# Nanobody substitutions against a bacterial glyoxalase

Our target was a bacterial glyoxalase: MTATYMHIGIPITEKKPNMIYNEAMKFWVSNVDDYDYKVEYLKFEEGTPFPEELHRRWHVAYAVDDLDRYVDDADRVICDPMDAGPGVRLAFVEKDGAVIELYEDKN

Our starting nanobody, numbered sequentially rather than by an antibody scheme, was: QVQLQESGGGLVQPGGSLRLSCAASGFTFSDYVMSWVRQAPGEGREWVSDISRDGDVTFYADSVKGRFTIARDNVKNTLYLLMDSLKSDDTAVYYCARSKRALMAGFFHSLHWGQGTQVTVSS

Backbone model:
Amino acid sequence: MTATYMHIGIPITEKKPNMIYNEAMKFWVSNVDDYDYKVEYLKFEEGTPFPEELHRRWHVAYAVDDLDRYVDDADRVICDPMDAGPGVRLAFVEKDGAVIELYEDKN
Amino acid sequence: QVQLQESGGGLVQPGGSLRLSCAASGFTFSDYVMSWVRQAPGEGREWVSDISRDGDVTFYADSVKGRFTIARDNVKNTLYLLMDSLKSDDTAVYYCARSKRALMAGFFHSLHWGQGTQVTVSS
Repeated sequence: MTATYMHIGIPITEKKPNMIYNEAMKFWVSNVDDYDYKVEYLKFEEGTPFPEELHRRWHVAYAVDDLDRYVDDADRVICDPMDAGPGVRLAFVEKDGAVIELYEDKN
Repeated sequence: QVQLQESGGGLVQPGGSLRLSCAASGFTFSDYVMSWVRQAPGEGREWVSDISRDGDVTFYADSVKGRFTIARDNVKNTLYLLMDSLKSDDTAVYYCARSKRALMAGFFHSLHWGQGTQVTVSS
């Protein structure tokens, strides 16, 4: 089983230029390529399914080949697995003090 | 030279229909999730729809579900958006976007988009 680093996610309260709104999950997200340090900014809106903890804490995102295994190995589940696009699931967990986004793409 | 060229936009009355196309070249089209994103005047960009690499799985924003249909032809390297029952709120520039990951998930990898095609819904 493998996990591959994707990005660091940084929650913000004021929109940045050129963010894309995701109506299904009710947040704005930036493109990592627009920033020299290749981080991803997120601004969560009222009604988002993401817990308030994720509105405050940075996360590290990993692409994984077996989402359920990594969720079972975590210290705490912040956000249970959810559908996030065609053939895609994601979850947020805490492991060894870190907030980890787990991203599974079966495509 | 990744190229994405949108076409098929225009002026249409409410309730009308349009078919948008996006011709892709310079990359292996079937390796990518394809998406439509739109931007209304004075607004930020908004995700509209995703389609899986093989075309079997699709997702839509709630505002367009039941009215828009995303499709792809991996032989012709073309992405489509079939738009029915158009409303004034659908007025926007529509962009074809390429990514290794679904835009619904908020992750961008190898993201590229075209120049866009204008859709105007006006009585």

Every structure and binding outcome here was predicted by computer rather than measured.

## Ile51→Leu/Gly106→Ser

We began with two binder residues at the margins of contact: Ile51, in CDR2, grazed target Pro86, and Gly106, in CDR3, brushed target Phe27, Val29 and Glu40. With Ile51→Leu/Gly106→Ser, the complex was predicted to form less readily.

The model could not place this variant reliably, so we had no new contacts to explain the loss.

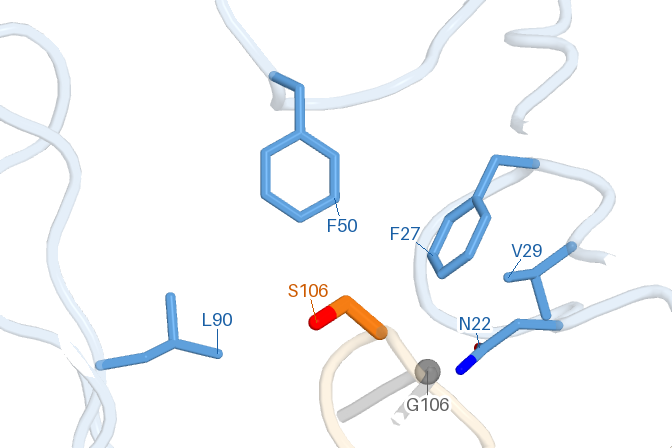
Gly106→Ser is shown near target Phe27 and Val29, with the old side chain gray, the new one orange and target residues blue. Each close-up shows one of several predicted models, with close polar atoms joined by dashes; a bond that most other predictions lack is treated as absent in the text.

## Ser52→Lys/Ala105→Val

The binder's Ser52 rested on target Pro86, while Ala105 lay against target Ala84 and Tyr103, bonding backbone to backbone with the former. According to the model, Ser52→Lys/Ala105→Val decreased binding.

No trustworthy structure emerged. Perhaps one or both larger side chains crowded a close fit.

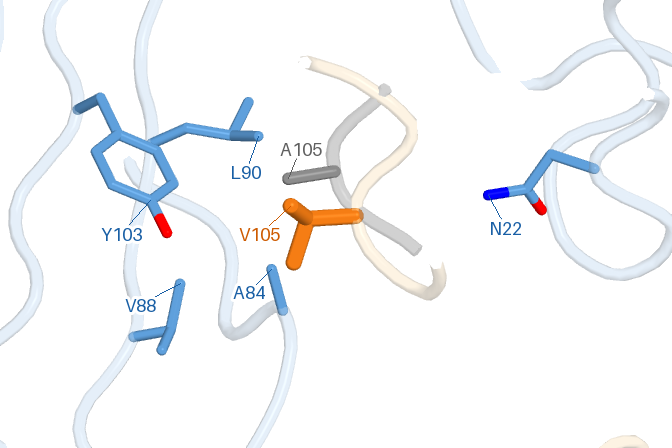
Ala105→Val appears beside target Ala84, Val88 and Tyr103.

## Arg101→Gly

In CDR3, Arg101 leaned on target Tyr103 and formed a salt bridge with target Asp105. The Arg101→Gly variant's predicted binding outperformed the start, making it the running best.

Glycine only skimmed Tyr103, so its contacts did not explain the gain. Removing a long side chain and loosening the backbone may have let the loop settle more comfortably, outweighing the salt bridge.

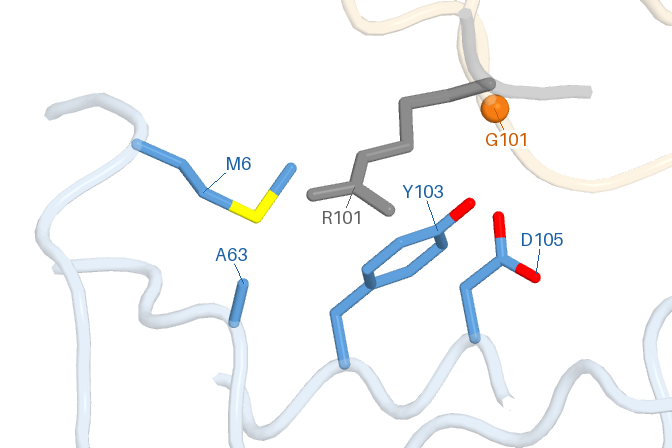
Here is Arg101→Gly, with target Tyr103 and Asp105.

## Met104→Arg/Ala105→Ser

In this new running best, Met104 touched target Ala84 and made a backbone hydrogen bond to target Asn22, while Ala105 only grazed target Asn22 and Phe27. After Met104→Arg/Ala105→Ser, the complex was expected to form less readily.

Its geometry was uncertain, but charged or polar groups plausibly suited the nonpolar surface around target Ala84 poorly.

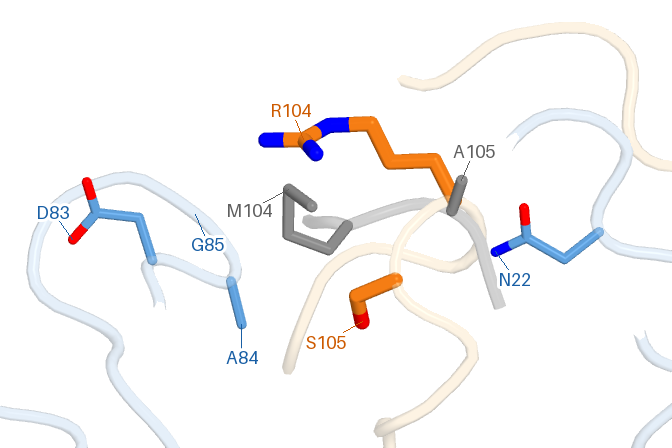
Met104→Arg/Ala105→Ser is drawn with target Asn22, Ala84 and Gly85.

## Arg53→Trp/Ser110→Tyr

The binder's Arg53, in CDR2, formed a salt bridge with target Asp105 and lay against target Asn107. Its Ser110, in CDR3, hydrogen-bonded to target Asp33. In the model, Arg53→Trp/Ser110→Tyr decreased binding sharply.

There was no dependable structure to inspect. Trading two partners of acidic residues for bulky rings could have hurt at either site.

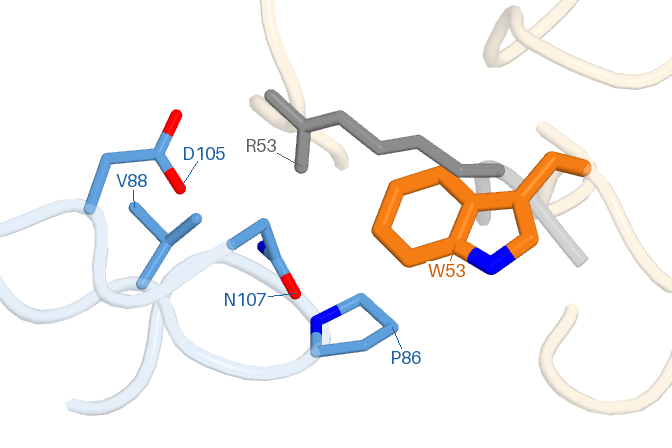
Arg53→Trp appears with target Pro86, Asp105 and Asn107.

## Ala102→Ile/Phe107→Tyr

Within CDR3, Ala102 lightly touched target Ala84, Val88 and Tyr103, and Phe107 nestled against target Phe50 and Leu90. The Ala102→Ile/Phe107→Tyr variant's computed binding underperformed the running best.

Ile102 still made only glancing contact. Tyr107 met target Met6, His7 and Tyr103 and hydrogen-bonded to target Glu101, while binder Leu103 gained a backbone hydrogen bond to target Asn22. Those bonds may not have repaid the cost of taking polar groups out of water.

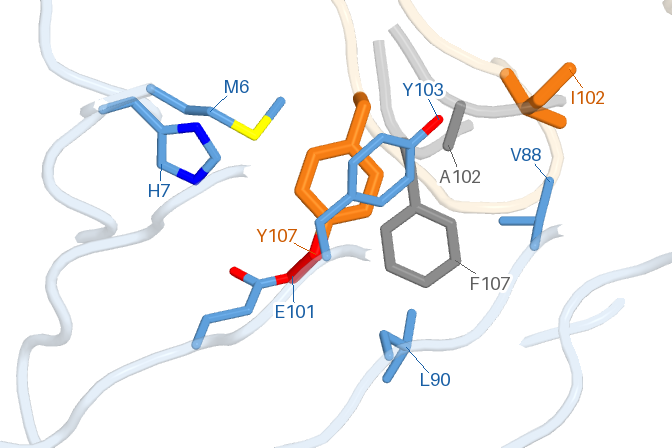
Ala102→Ile/Phe107→Tyr is shown near target Val88, Glu101 and Tyr103, with the old binder laid onto the new pose.

## Ala102→Trp

What about enlarging the binder's Ala102 alone, given its slight contact with target Ala84, Val88 and Tyr103? With Ala102→Trp, the complex was predicted to form about as readily, and alanine stayed.

The ring covered target Gly85, Pro86 and Val88 and hydrogen-bonded to the proline's backbone, and the framework gained contacts with target Asn18. But binder Ser52 and Val57 left Pro86, and binder Trp47 lost its backbone bond to target Tyr21. Gains and losses apparently cancelled.

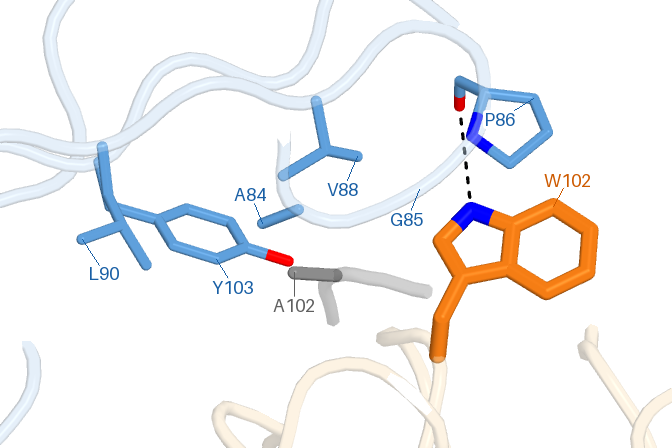
Ala102→Trp is drawn beside target Gly85, Pro86 and Val88.

## Ser110→Phe

The binder's Ser110, remember, hydrogen-bonded to target Asp33. According to the model, Ser110→Phe decreased binding.

This variant could not be positioned with confidence. A large nonpolar ring, unable to replace serine's hydroxyl, was probably a poor neighbor for the aspartate.

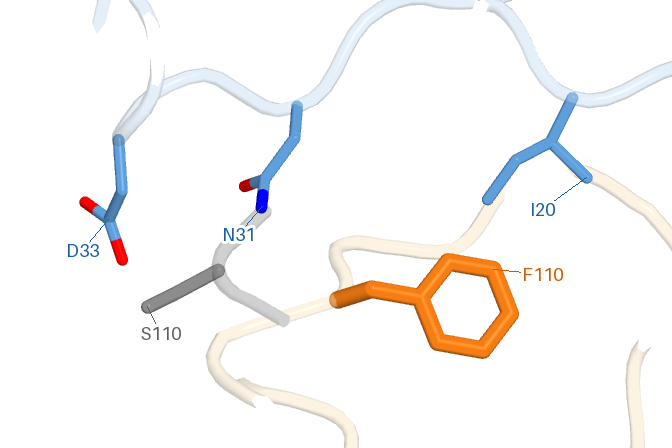
Ser110→Phe is shown near target Asn31 and Asp33, with the variant laid onto the earlier design's pose.

## Phe107→Met

The binder's Phe107 sat against target Phe50 and Leu90. The Phe107→Met variant's predicted binding paralleled the running best, so it was not carried forward.

Methionine kept target Leu90 and reached target Phe27. That suggested a flexible hydrophobic chain could stand in for the aromatic ring.

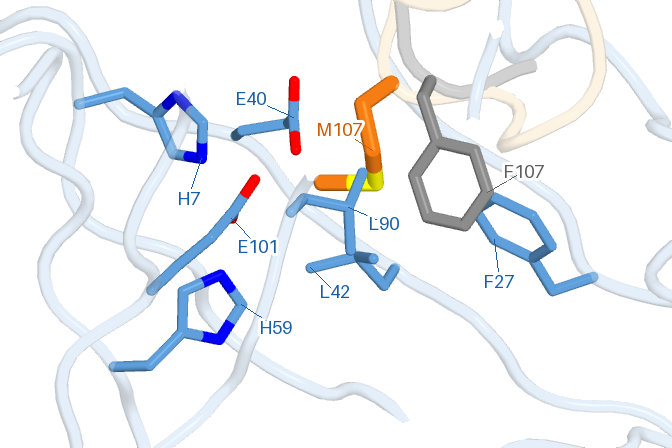
Here is Phe107→Met, among target Phe27, Leu42 and Leu90.

## Phe108→Asn/His109→Lys

Further along CDR3, Phe108 rested on target Ile20, while His109 touched target Met6 and hydrogen-bonded to target His7. With Phe108→Asn/His109→Lys, the complex was expected to form more readily, and both substitutions joined Gly101 in the running best.

Asn108 hydrogen-bonded to the backbone of target Ser30 and lay against target Asn31, whereas Lys109 merely brushed target Asn31 and Asp33. An amide may have suited this polar stretch better than a ring, though we could not credit either substitution alone.

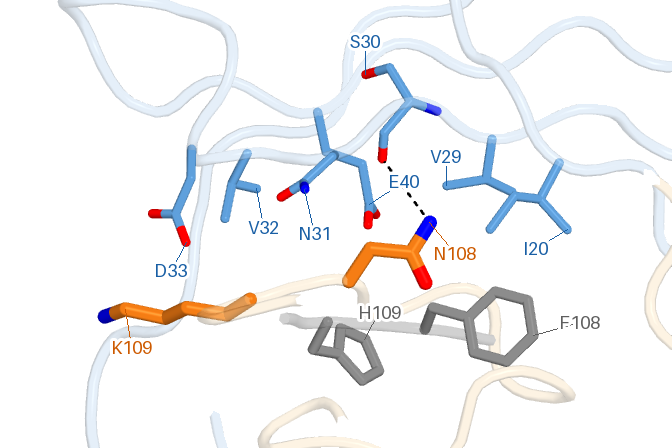
Phe108→Asn/His109→Lys appears with target Ile20, Ser30, Asn31 and Asp33.

## Ala102→Val/Gly106→Asn

The binder's Ala102 now contacted target Val88 and made a backbone hydrogen bond to target Tyr103. Its Gly106 skimmed target Phe27, Val29 and Glu40. In the model, Ala102→Val/Gly106→Asn greatly decreased binding.

No reliable arrangement was found. Since position 102 had earlier tolerated tryptophan, suspicion fell on losing glycine, which permits turns that other residues resist.

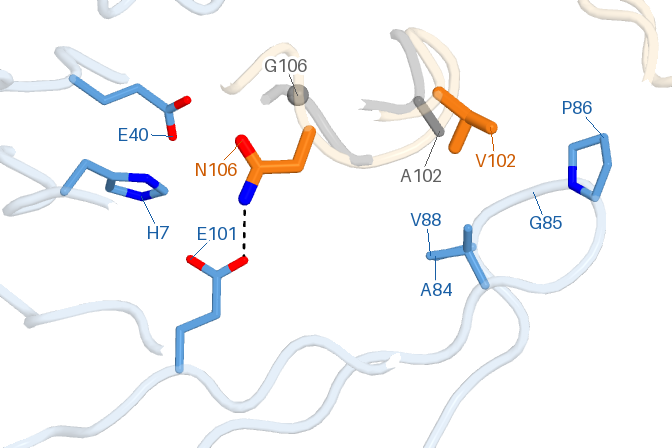
Ala102→Val/Gly106→Asn is drawn with target Glu40, Ala84 and Val88.

## Gly106→Phe/Phe107→Leu

Beside the binder's lightly touching Gly106, Phe107 now lay against target Met6 and Tyr103. The Gly106→Phe/Phe107→Leu variant's modelled binding fell far short of the running best.

Phe106 only grazed target Met25 and Phe27, and Leu107 hardly reached target Glu101. Binder Lys109 took over Met6 and Tyr103, but binder Met104 lost target Ala84 and Gly85, and Ala105 lost target Tyr103. Bulk at position 106 may have displaced the loop.

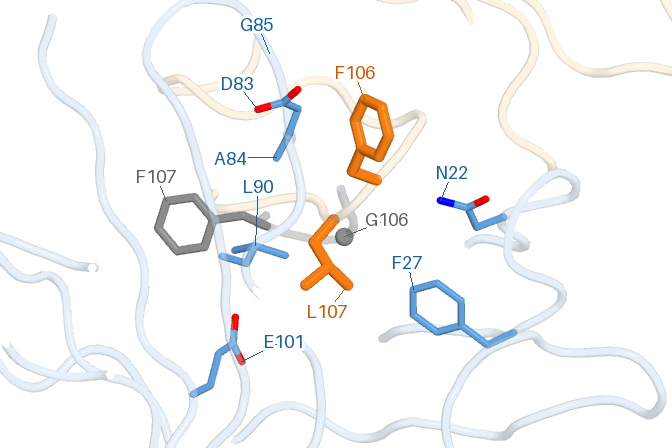
Gly106→Phe/Phe107→Leu is shown near target Phe27, Ala84 and Glu101, with the old binder laid onto the new pose.

## Ala102→Tyr/Phe107→Arg

Again we had binder Ala102 on target Val88, and binder Phe107 on target Met6 and Tyr103. After Ala102→Tyr/Phe107→Arg, the complex was predicted to form less readily.

Tyr102 covered target Gly85, Pro86 and Val88, and Arg107 formed salt bridges with target Glu40 and Glu101. Meanwhile, CDR2 lost contacts with target Asp83, Pro86 and Asn107. The new salt bridges seemingly could not offset that shift and the cost of burying charge.

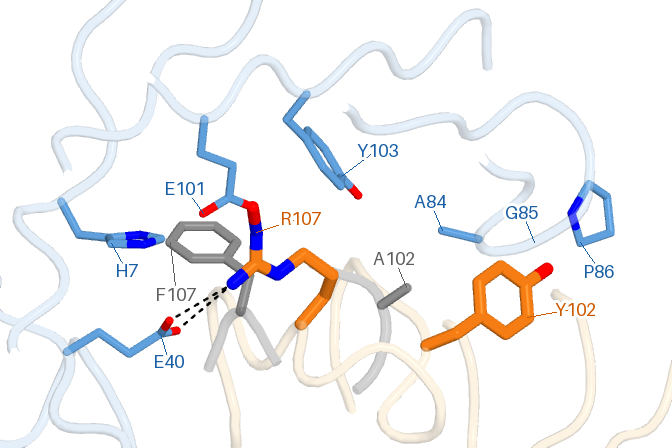
Ala102→Tyr/Phe107→Arg appears beside target Glu40, Pro86 and Glu101.

## Ile51→Leu/Leu103→Glu

The binder's Ile51 just reached target Pro86, and Leu103, in CDR3, just reached target Asn22. According to the model, Ile51→Leu/Leu103→Glu decreased binding.

Leu51 held no consistent contact, while Glu103 met target Tyr103. CDR3 gained other contacts, but binder Asp50 and Val57 left target Pro86, and binder Phe59 left target Asp83. One loop may have gained at the other's expense.

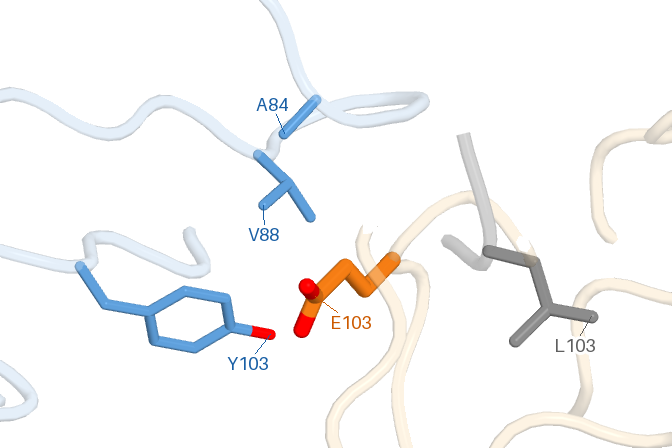
Leu103→Glu is shown near target Ala84, Val88 and Tyr103, with the old binder laid onto the new pose.

## Ser99→Pro/Gly106→Phe

In CDR3, Ser99 had no lasting contact with the target, and Gly106 brushed target Phe27, Val29 and Glu40. The Ser99→Pro/Gly106→Phe variant's predicted binding underperformed the running best by a wide margin.

The model offered no convincing placement. Adding proline and removing glycine both restrict a backbone, so either could have distorted the loop.

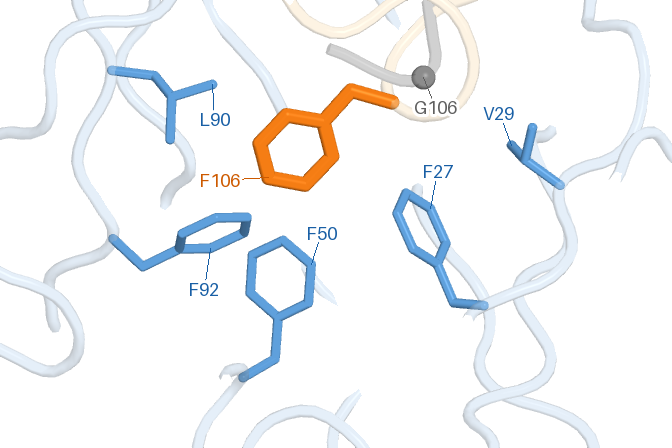
Gly106→Phe is drawn among target Phe27, Val29, Phe50 and Leu90.

## Lys109→Arg/Ser110→Gly

The binder's Lys109 grazed target Asn31 and Asp33, and its Ser110 now made a backbone hydrogen bond to that aspartate. With Lys109→Arg/Ser110→Gly, the complex was expected to form more readily, and this became the running best.

Both positions kept those contacts, while binder Asn108 gained a hydrogen bond to the backbone of target Val29. Glycine may have eased its neighbors into place, although arginine's share remained unknown.

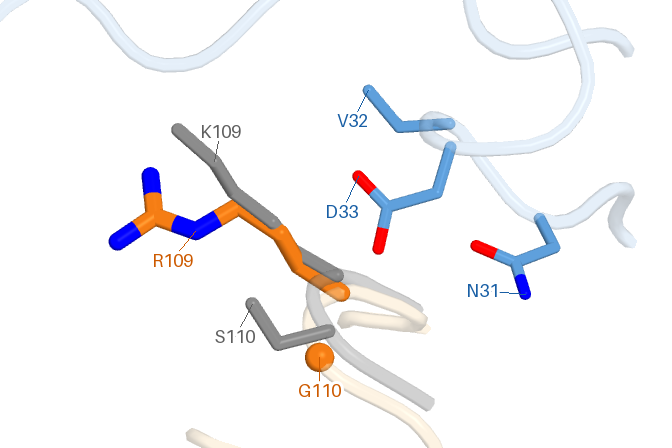
Here is Lys109→Arg/Ser110→Gly, with target Asn31, Val32 and Asp33.

## Phe107→Leu/Arg109→Tyr

The binder's Phe107 still rested on target Met6 and Tyr103, while Arg109 skimmed target Asn31 and Asp33. In the model, Phe107→Leu/Arg109→Tyr left binding essentially unaffected, and the running best stood.

Leu107 kept both partners, and Tyr109 settled against target Met6 and Val32. Hydrophobic character again seemed sufficient at 107, and the extra packing brought no net advantage.

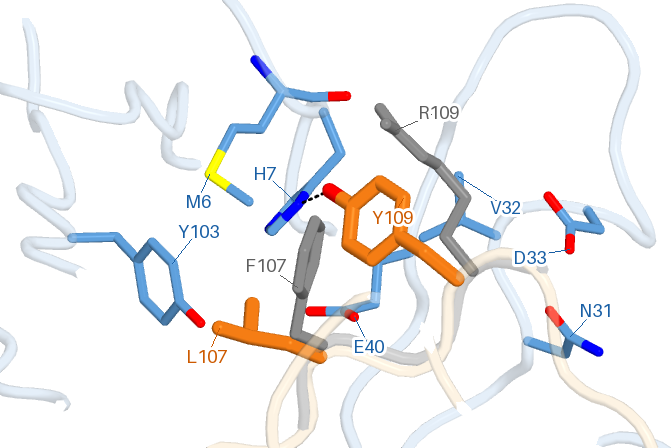
Phe107→Leu/Arg109→Tyr appears with target Met6, Val32 and Tyr103.

## What this target wanted

The overall best carried Arg101→Gly/Phe108→Asn/His109→Arg/Ser110→Gly. Its interface was confidently modelled, and its predicted binding far exceeded the start's.

Its sequence was: QVQLQESGGGLVQPGGSLRLSCAASGFTFSDYVMSWVRQAPGEGREWVSDISRDGDVTFYADSVKGRFTIARDNVKNTLYLLMDSLKSDDTAVYYCARSKGALMAGFNRGLHWGQGTQVTVSS

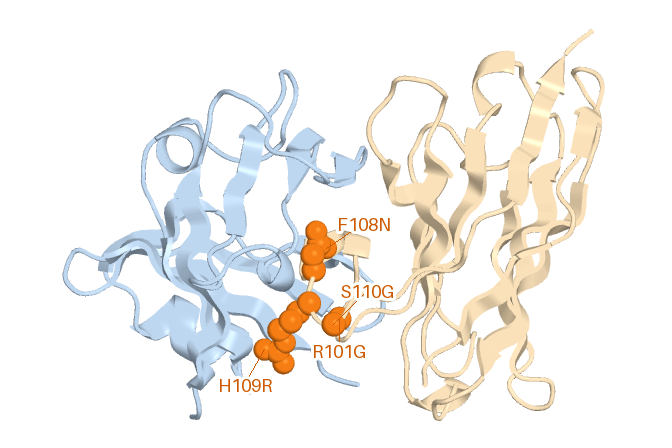
The whole final complex shows the target in pale blue and the binder in pale orange, with side chains that differ from the start as orange spheres.

So what carried the interface? In the binder's framework, Arg45 and Trp47 bonded backbone to backbone with target Tyr21, and residues 61 to 63 met target Glu23. In CDR2, Asp50, Ser52, Val57 and Phe59 surrounded target Pro86, while Arg53 paired with target Asp105. In CDR3, Met104 and Ala105 held target Ala84, Phe107 covered target Met6 and Tyr103, and Asn108 and Gly110 hydrogen-bonded along target residues 29 to 33.

Within the binder, the predictions favored glycine over arginine at 101, glycine at 106, a hydrophobic side chain at 107, a small amide at 108 and very little bulk at 110. They also favored keeping Arg53, Met104 and Ala105, while 102 and 109 appeared more permissive. Much of this rested on paired substitutions, including everything we saw at 106 and 108.

The predictions disfavored variants that replaced Gly106, put rings at 110 or brought polar groups to 107. Above all, they gave no reward for new CDR3 contacts that cost CDR2 its hold around target Pro86.